Side-chain replacements in a minibinder directed at a resolvase-like protein

The target is a resolvase-like protein from Anaeromyxobacter dehalogenans, and the sequence used here may represent one domain of it. The site is largely helical, with aliphatic and aromatic side chains along one stretch and more polar and charged ones beyond it.

Target sequence: MKRTYDARMASRPEAACYLRVSSIDGRQTVENQRADVARLAEARGFAPVFYEEQGSAKKKRPVLDRLMEDARTGRVRAVVVVALDRLDRDMRECINRIAKLDGYGCRVLSVRESWVEDAGQTRGLLVGIFGWMAEMERANLIARTKAGLARARREGKQLGRPRALLPVEVKKLRALIAGGMSQRKAAEVVGCKESTARLALKRGAA

The starting binder is a 71-residue minibinder with two helices joined by a loop: RSKEIEALITIIKPLKKFLKRQRKRFRKRKRKGKVNREETIFYTITTTIATIIIKIVTLLLLTTIIRERRR

Predicted starting complex, target first:
């Protein structure tokens, strides 16, 4: 049974001030960004709570992931950044994140891109258009992937080429044969043609 | 410049790039003989909608600029 502290009874709602810092950034620059996002949060009636991510070339951002979860559960009511590129370098992905935060009832504020907060009905139009573009790109990728797999299966079947076995399937095949099972029966148990099994056993003799 | 103008400008360039990419991808696939009827219909609808959206956003941008010049 989870217990919840009633921190939401504080006088001001909390805003997640997200910073991505790196060892290349000077201490003064990081402190200026921190002050800028805190000032914006306070100007909008929020209590700033800092979410600081160590900048690296890595794609993983565990602090941002935790921030998104805190927004989903209502622990923070706003997200504040110095610039939208802190959320994602791709503007389309930035808009997608903004749309998710909107769905959670969480405001998005940016020091540099003031339109994010207050573009009126035009912001909703932008979110819809970027969302539509992203969905069309995803659907196109899925369709191309499915067509490519179907084509490979037809070409492999037409040429009679055996399908490659996964490493775990080769291991099982070898174990069955080591236990005294014929190659033909071992191939049937694994779900491949005897020629495929023979080729895989030949490669693995080294 | 108003926040509405900045928001509209923010969408126009990516939307034009999206349309250009859809056209380039479809033409390449058609030359390779990989396009079926269903893909052609999807491409036509997608690019038509994108073209209409670009025209609407451009018109909104122009009318907003004209409205702000009259102030």

All structures and effects on binding described here come from computational prediction, and none from laboratory measurement. Each variant is made from, and compared with, the best binder so far, called the working design. Replacements are always in the binder.

The first variant, E6->D, shortens an acidic side chain in the first helix that only grazes target W115. Introduced into the binder, it leaves the predicted affinity essentially conserved. D6 packs against W115, but this closer contact brings no evident benefit, and E6 is kept.

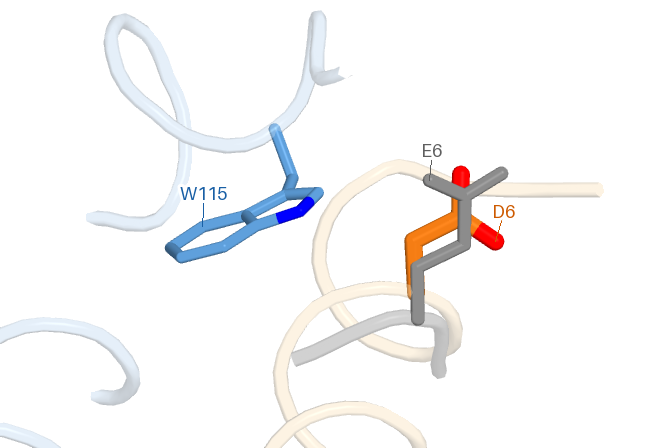
E6->D beside target W115, with the old side chain in gray, the new one in orange and target residues in blue. Here and below, any dashes link polar atoms that lie close in one sampled model; the text goes by what most predictions agree on, which may be fewer bonds.

The next variant combines Q22->N and A50->Y. Q22, in the first helix, hydrogen-bonds to target E137, while A50, in the second, lies against target W132. Applied to the working design, the pair is predicted to disfavor binding strongly and is discarded. No reliable bound arrangement emerges. Asparagine may be too short to reach E137, or tyrosine too large for the space beside W132, but the two effects cannot be separated.

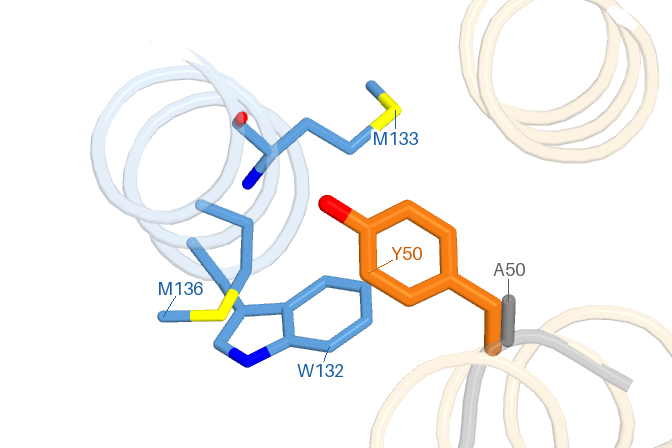
A50->Y with target W132, M133 and M136, the variant laid onto the earlier design's pose.

L15->V and I53->V trim a hydrophobic residue on each helix. L15 rests on target I129 and M133, and I53 on target I129 and W132. This binder is expected to bind far less avidly than the working design and is dropped. Again the complex cannot be modelled with confidence. Shortening both side chains plausibly leaves a gap around I129, where the two helices converge.

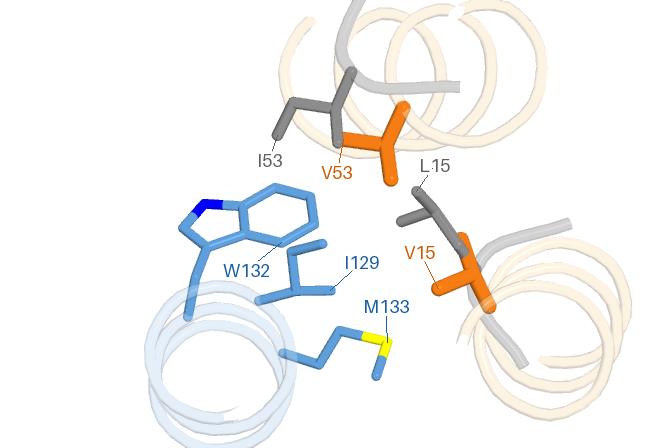
L15->V and I53->V with target I129, W132 and M133.

F42->L replaces an aromatic residue of the second helix that packs against target M136. The binder bearing it outperforms the working design in the prediction and takes its place. L42 contacts target A139 instead, binder E38 gains contact with target A143, and binder F18 loses contact with M136. The smaller leucine probably lets this end of the helix settle more comfortably against the target.

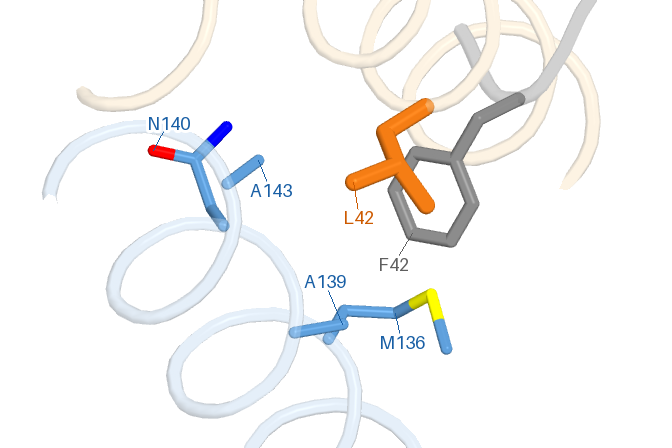
F42->L with target M136, A139, N140 and A143.

T10->I and P14->E both fall in the first helix, where T10 touches target M91 and W115, and P14 touches target F130. Together they strengthen predicted binding, and both are carried forward. I10 packs on target W115 and L126, E14 on target M91 and F130, and binder I11 now reaches target L125. Isoleucine offers more nonpolar surface than threonine, and removing proline restores a backbone hydrogen-bond donor to the helix. Either change could account for the gain.

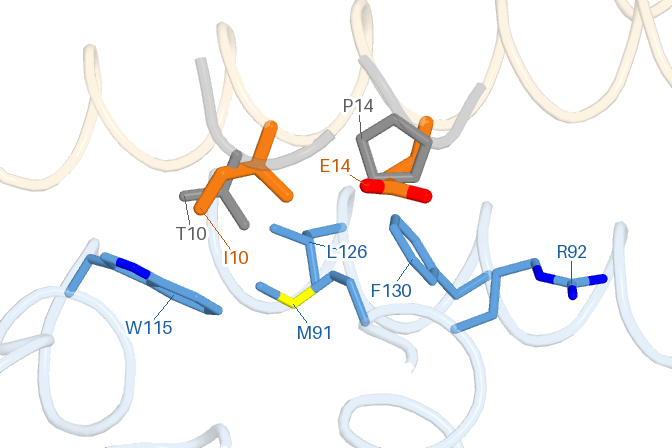
T10->I and P14->E with target M91, R92, W115, L126 and F130.

I11->W and I53->L alter two residues that meet target I129, with I11 also touching target L125 and L126, and I53 target W132. For this variant, predicted affinity falls sharply, and the working design stands. L53 keeps the same partners, whereas W11 leaves L125 and I129 and lies against target I95, W115 and L126. Binder K3 and E6 lose contact with W115. The bulky indole may displace the first helix, although a cost from L53 cannot be excluded.

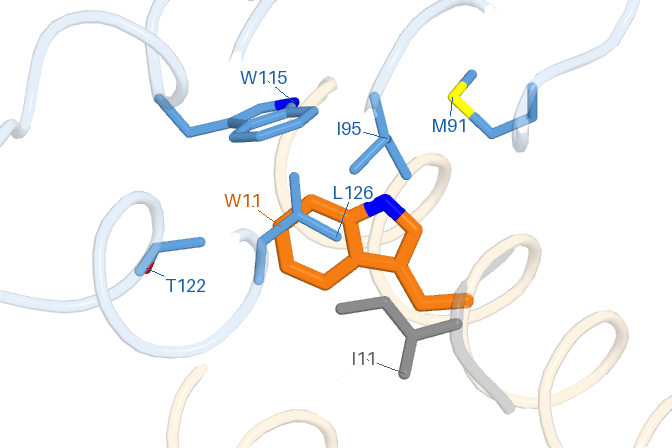
I11->W with target M91, I95, W115, T122 and L126, the old binder laid onto the new pose.

E14->L and K34->L remove two charges. E14 packs on target M91 and F130, while K34, in the loop, only brushes target A147 and R151. Introduced together, they compromise predicted affinity and are not retained. The backbone of L34 hydrogen-bonds to R151, but L14 makes only glancing contact with target M91, I95 and M133, and binder I10 loses target L126. Looser packing along the first helix may outweigh the new bond.

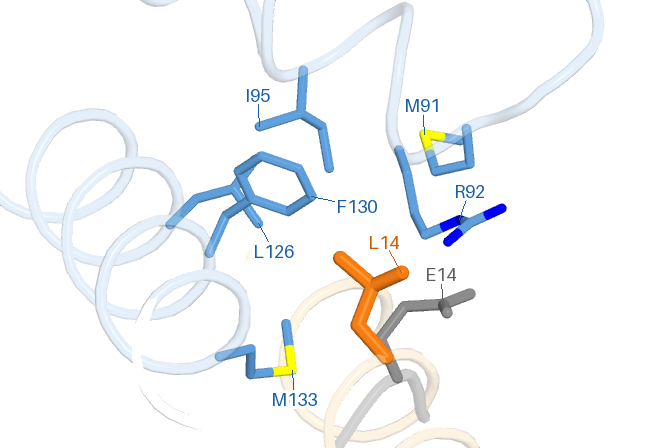
E14->L with target M91, R92, I95, L126, F130 and M133.

A7->I enlarges a first-helix residue that touches target T122, and it is accompanied by R70->L, near the end of the second helix and without a persistent target contact. The pair is predicted to favor binding, and this variant becomes the working design. I7 nestles among target W115, A119, T122, R123 and L126, while L70 remains clear of the interface. Filling the space that alanine left open is the likeliest explanation, though neither replacement is tested alone.

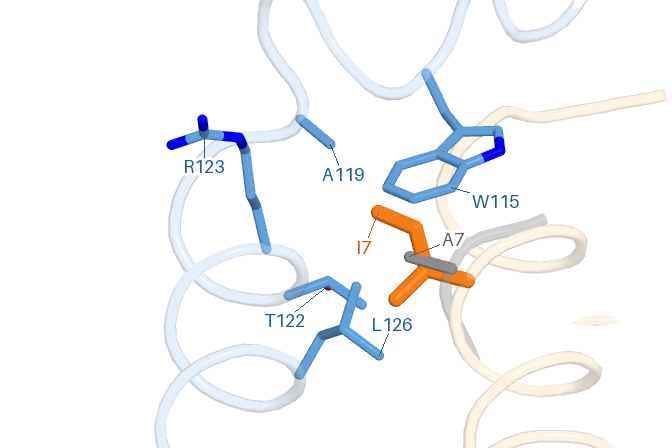
A7->I with target W115, A119, T122, R123 and L126.

N36->T changes a loop residue that now rests on target A147. The resulting binder should, by prediction, bind about as avidly as the working design, which keeps N36. T36 scarcely reaches A147, and binder R25 loses a hydrogen bond to target N140, while binder E4 and E39 gain contact with target T122 and A143, respectively. These peripheral interactions appear to be minor or to offset one another.

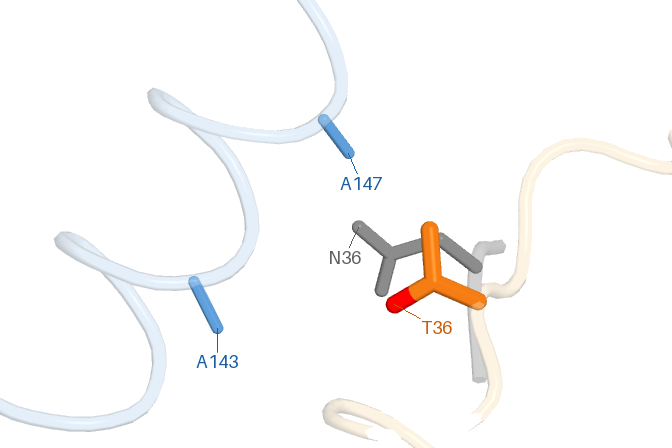
N36->T with target A143 and A147.

E6->A and I7->L change neighbors in the first helix. E6 lies on target W115, and I7 among target W115, A119, T122, R123 and L126. The binder bearing both is computed to underperform the working design and is set aside. A6 hardly meets W115, and L7 no longer reaches A119 or L126. Since leucine and isoleucine are isomers, any cost at position 7 would probably reflect shape, but the truncation of E6 may also contribute.

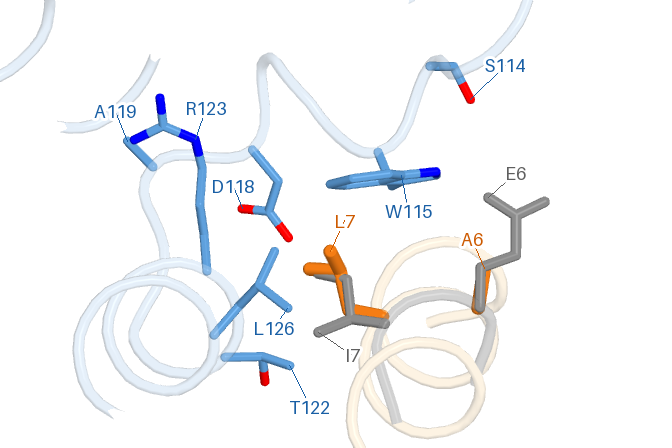
E6->A and I7->L with target S114, W115, D118, A119, T122, R123 and L126.

E38->R reverses the charge of a second-helix residue that packs on target A143. It leaves predicted binding much as it is and is not adopted. R38 forms no lasting contact with the target, suggesting that neither the A143 contact nor the sign of this charge matters greatly.

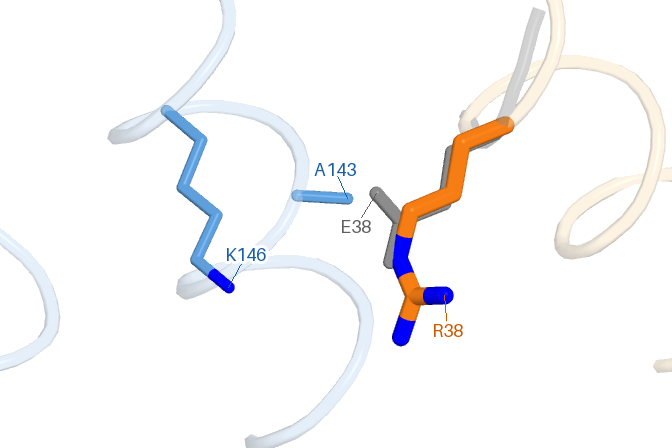
E38->R with target A143 and K146.

I11->A truncates the side chain lying against target L125, L126 and I129. For this variant, predicted affinity falls, so I11 stays. A11 retains only marginal contact with L126 and I129, and the hydrogen bond from binder R25 to target N140 disappears. As a single replacement, it ties the loss to position 11, most likely because a methyl group cannot cover this hydrophobic patch.

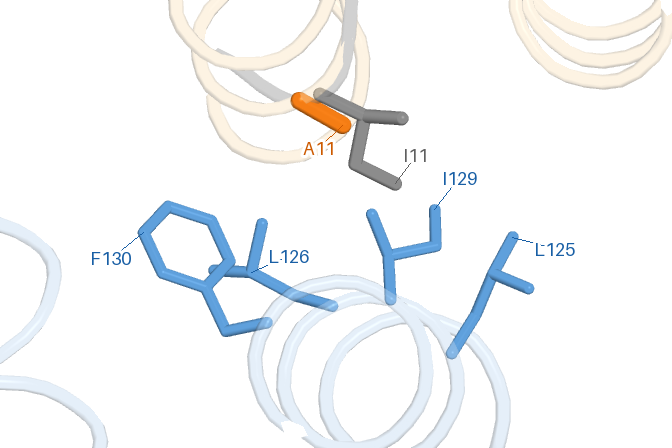
I11->A with target L125, L126, I129 and F130.

L8->R and L15->F replace two first-helix leucines, L8 against target T122 and L15 against target I129 and M133. Introduced into the binder, they severely compromise predicted affinity and are rejected. R8 makes no stable target contact, while F15 keeps its partners and adds target W132. Binder K3 trades its packing on target S114 and W115 for a salt bridge with target D118, and binder I7 loses target R123. Lost packing at position 8, crowding at position 15, or both may shift the helix.

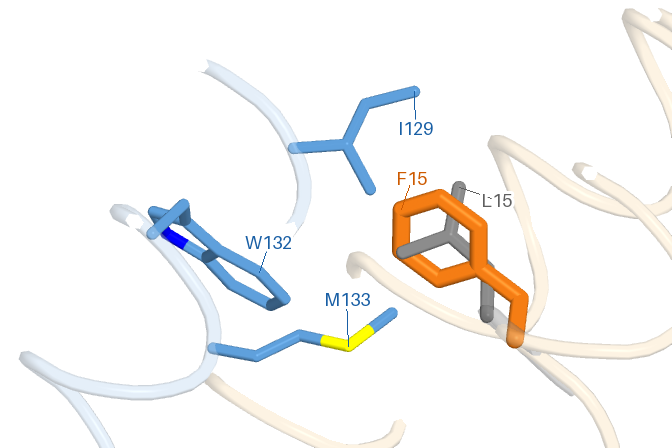
L15->F with target I129, W132 and M133.

R25->N and E39->V act at the polar end of the site. R25, in the first helix, forms a salt bridge with target E137 and hydrogen-bonds to target N140, while lying against the like-charged target R144. E39, in the second, skims target N140, A143, R144 and A147. The pair is predicted to be roughly binding-neutral, and the working design is unchanged. N25 loses steady contact, as does binder Q22 with E137, whereas V39 packs on A143 and R144. The lost polar bonds may be worth little when exposed to water, or new packing and reduced repulsion may compensate for them.

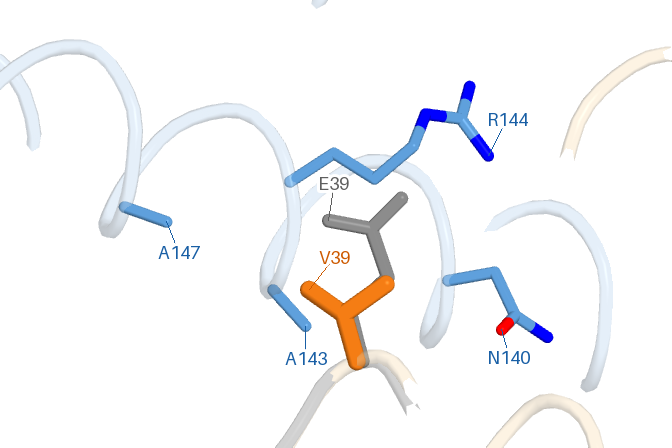
E39->V with target N140, A143, R144 and A147.

E14->L is next paired with N36->W. E14 packs on target M91 and F130 near the like-charged target D90, and N36 touches target A147. This binder is expected to bind less avidly than the working design and is not kept. W36 still contacts A147, but L14 exchanges M91 and F130 for target I95. Both variants containing L14 thus loosen the same packing and fare worse, which casts suspicion on that leucine without isolating it.

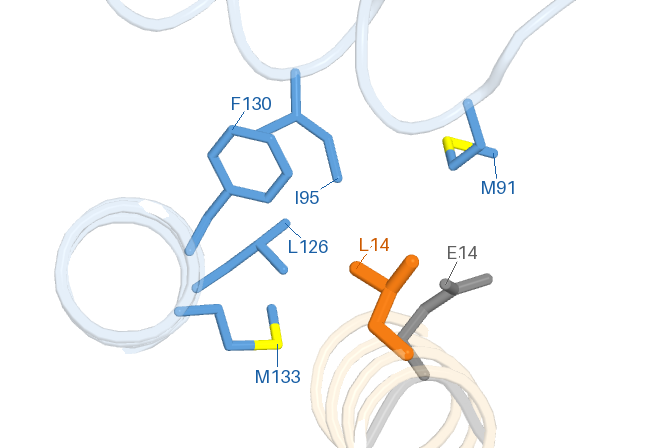
E14->L with target M91, I95, L126, F130 and M133.

I49->V removes a methylene group from a second-helix residue resting on target W132. In the prediction, the binder bearing it performs like the working design, which retains I49. V49 still packs on W132, so the shorter branched side chain apparently suffices.

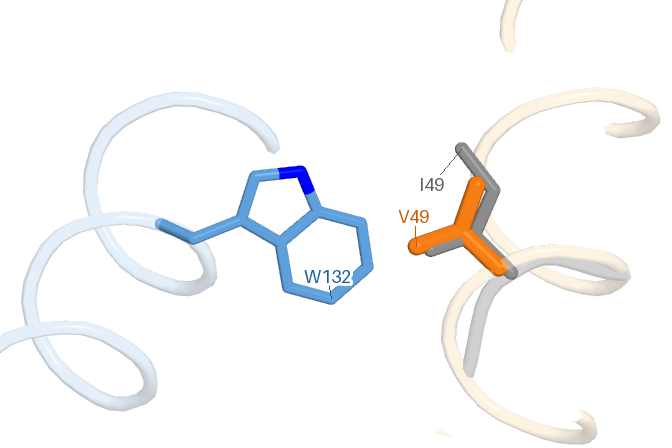
I49->V with target W132.

K3->V and E14->I put branched nonpolar residues in place of K3, which lies on target S114 and W115, and E14, which lies on target M91 and F130. Together they greatly weaken predicted binding and are discarded. V3 touches target W115 and D118, while I14 contacts target F130 and M133 but not M91. Binder L15 also loses M133. Both new residues are less favorable in helices than those they replace, and either could disturb the fit.

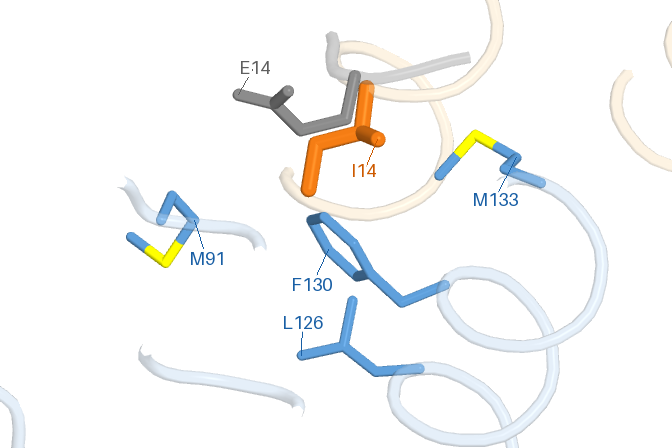
E14->I with target M91, L126, F130 and M133.

The best design overall carries A7->I, T10->I, P14->E, F42->L and R70->L. It is predicted to bind far better than the starting binder, and its interface is modelled with confidence.

Final sequence: RSKEIEILIIIIKELKKFLKRQRKRFRKRKRKGKVNREETILYTITTTIATIIIKIVTLLLLTTIIRERLR

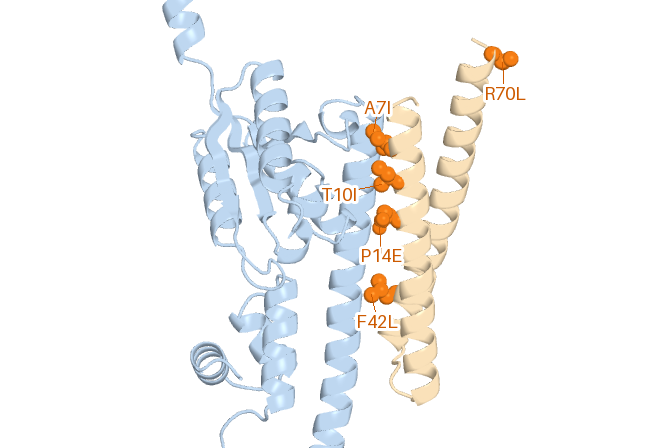
The final complex, with the target in pale blue, the binder in pale orange and side chains that differ from the start as orange spheres.

The predictions favor a binder that covers the target's hydrophobic stretch with closely fitted side chains. Isoleucines at binder positions 7, 10 and 11 cover the surface from target W115 to I129, with the most direct evidence at position 11, where alanine is insufficient. Binder L15 and I53 converge on target I129, and F18, T46, I49, A50 and I53 surround target W132. Valine serves equally at position 49, and leucine is preferred to phenylalanine at position 42. Glutamate is the favored residue at position 14, where it packs on target M91 and F130 despite the nearby target D90.

The predictions argue against simply adding bulk or hydrophobicity. Variants with larger aromatic residues at binder positions 11, 15 or 50, valines at both 15 and 53, arginine at 8, or leucine or isoleucine at 14 all fare worse, although each involves paired replacements. The periphery is more tolerant, accepting aspartate at 6, threonine at 36, arginine at 38, and asparagine at 25 together with valine at 39, without predicted gain. On this target, the models appear to reward nonpolar side chains of the appropriate size and shape more than individual salt bridges or hydrogen bonds.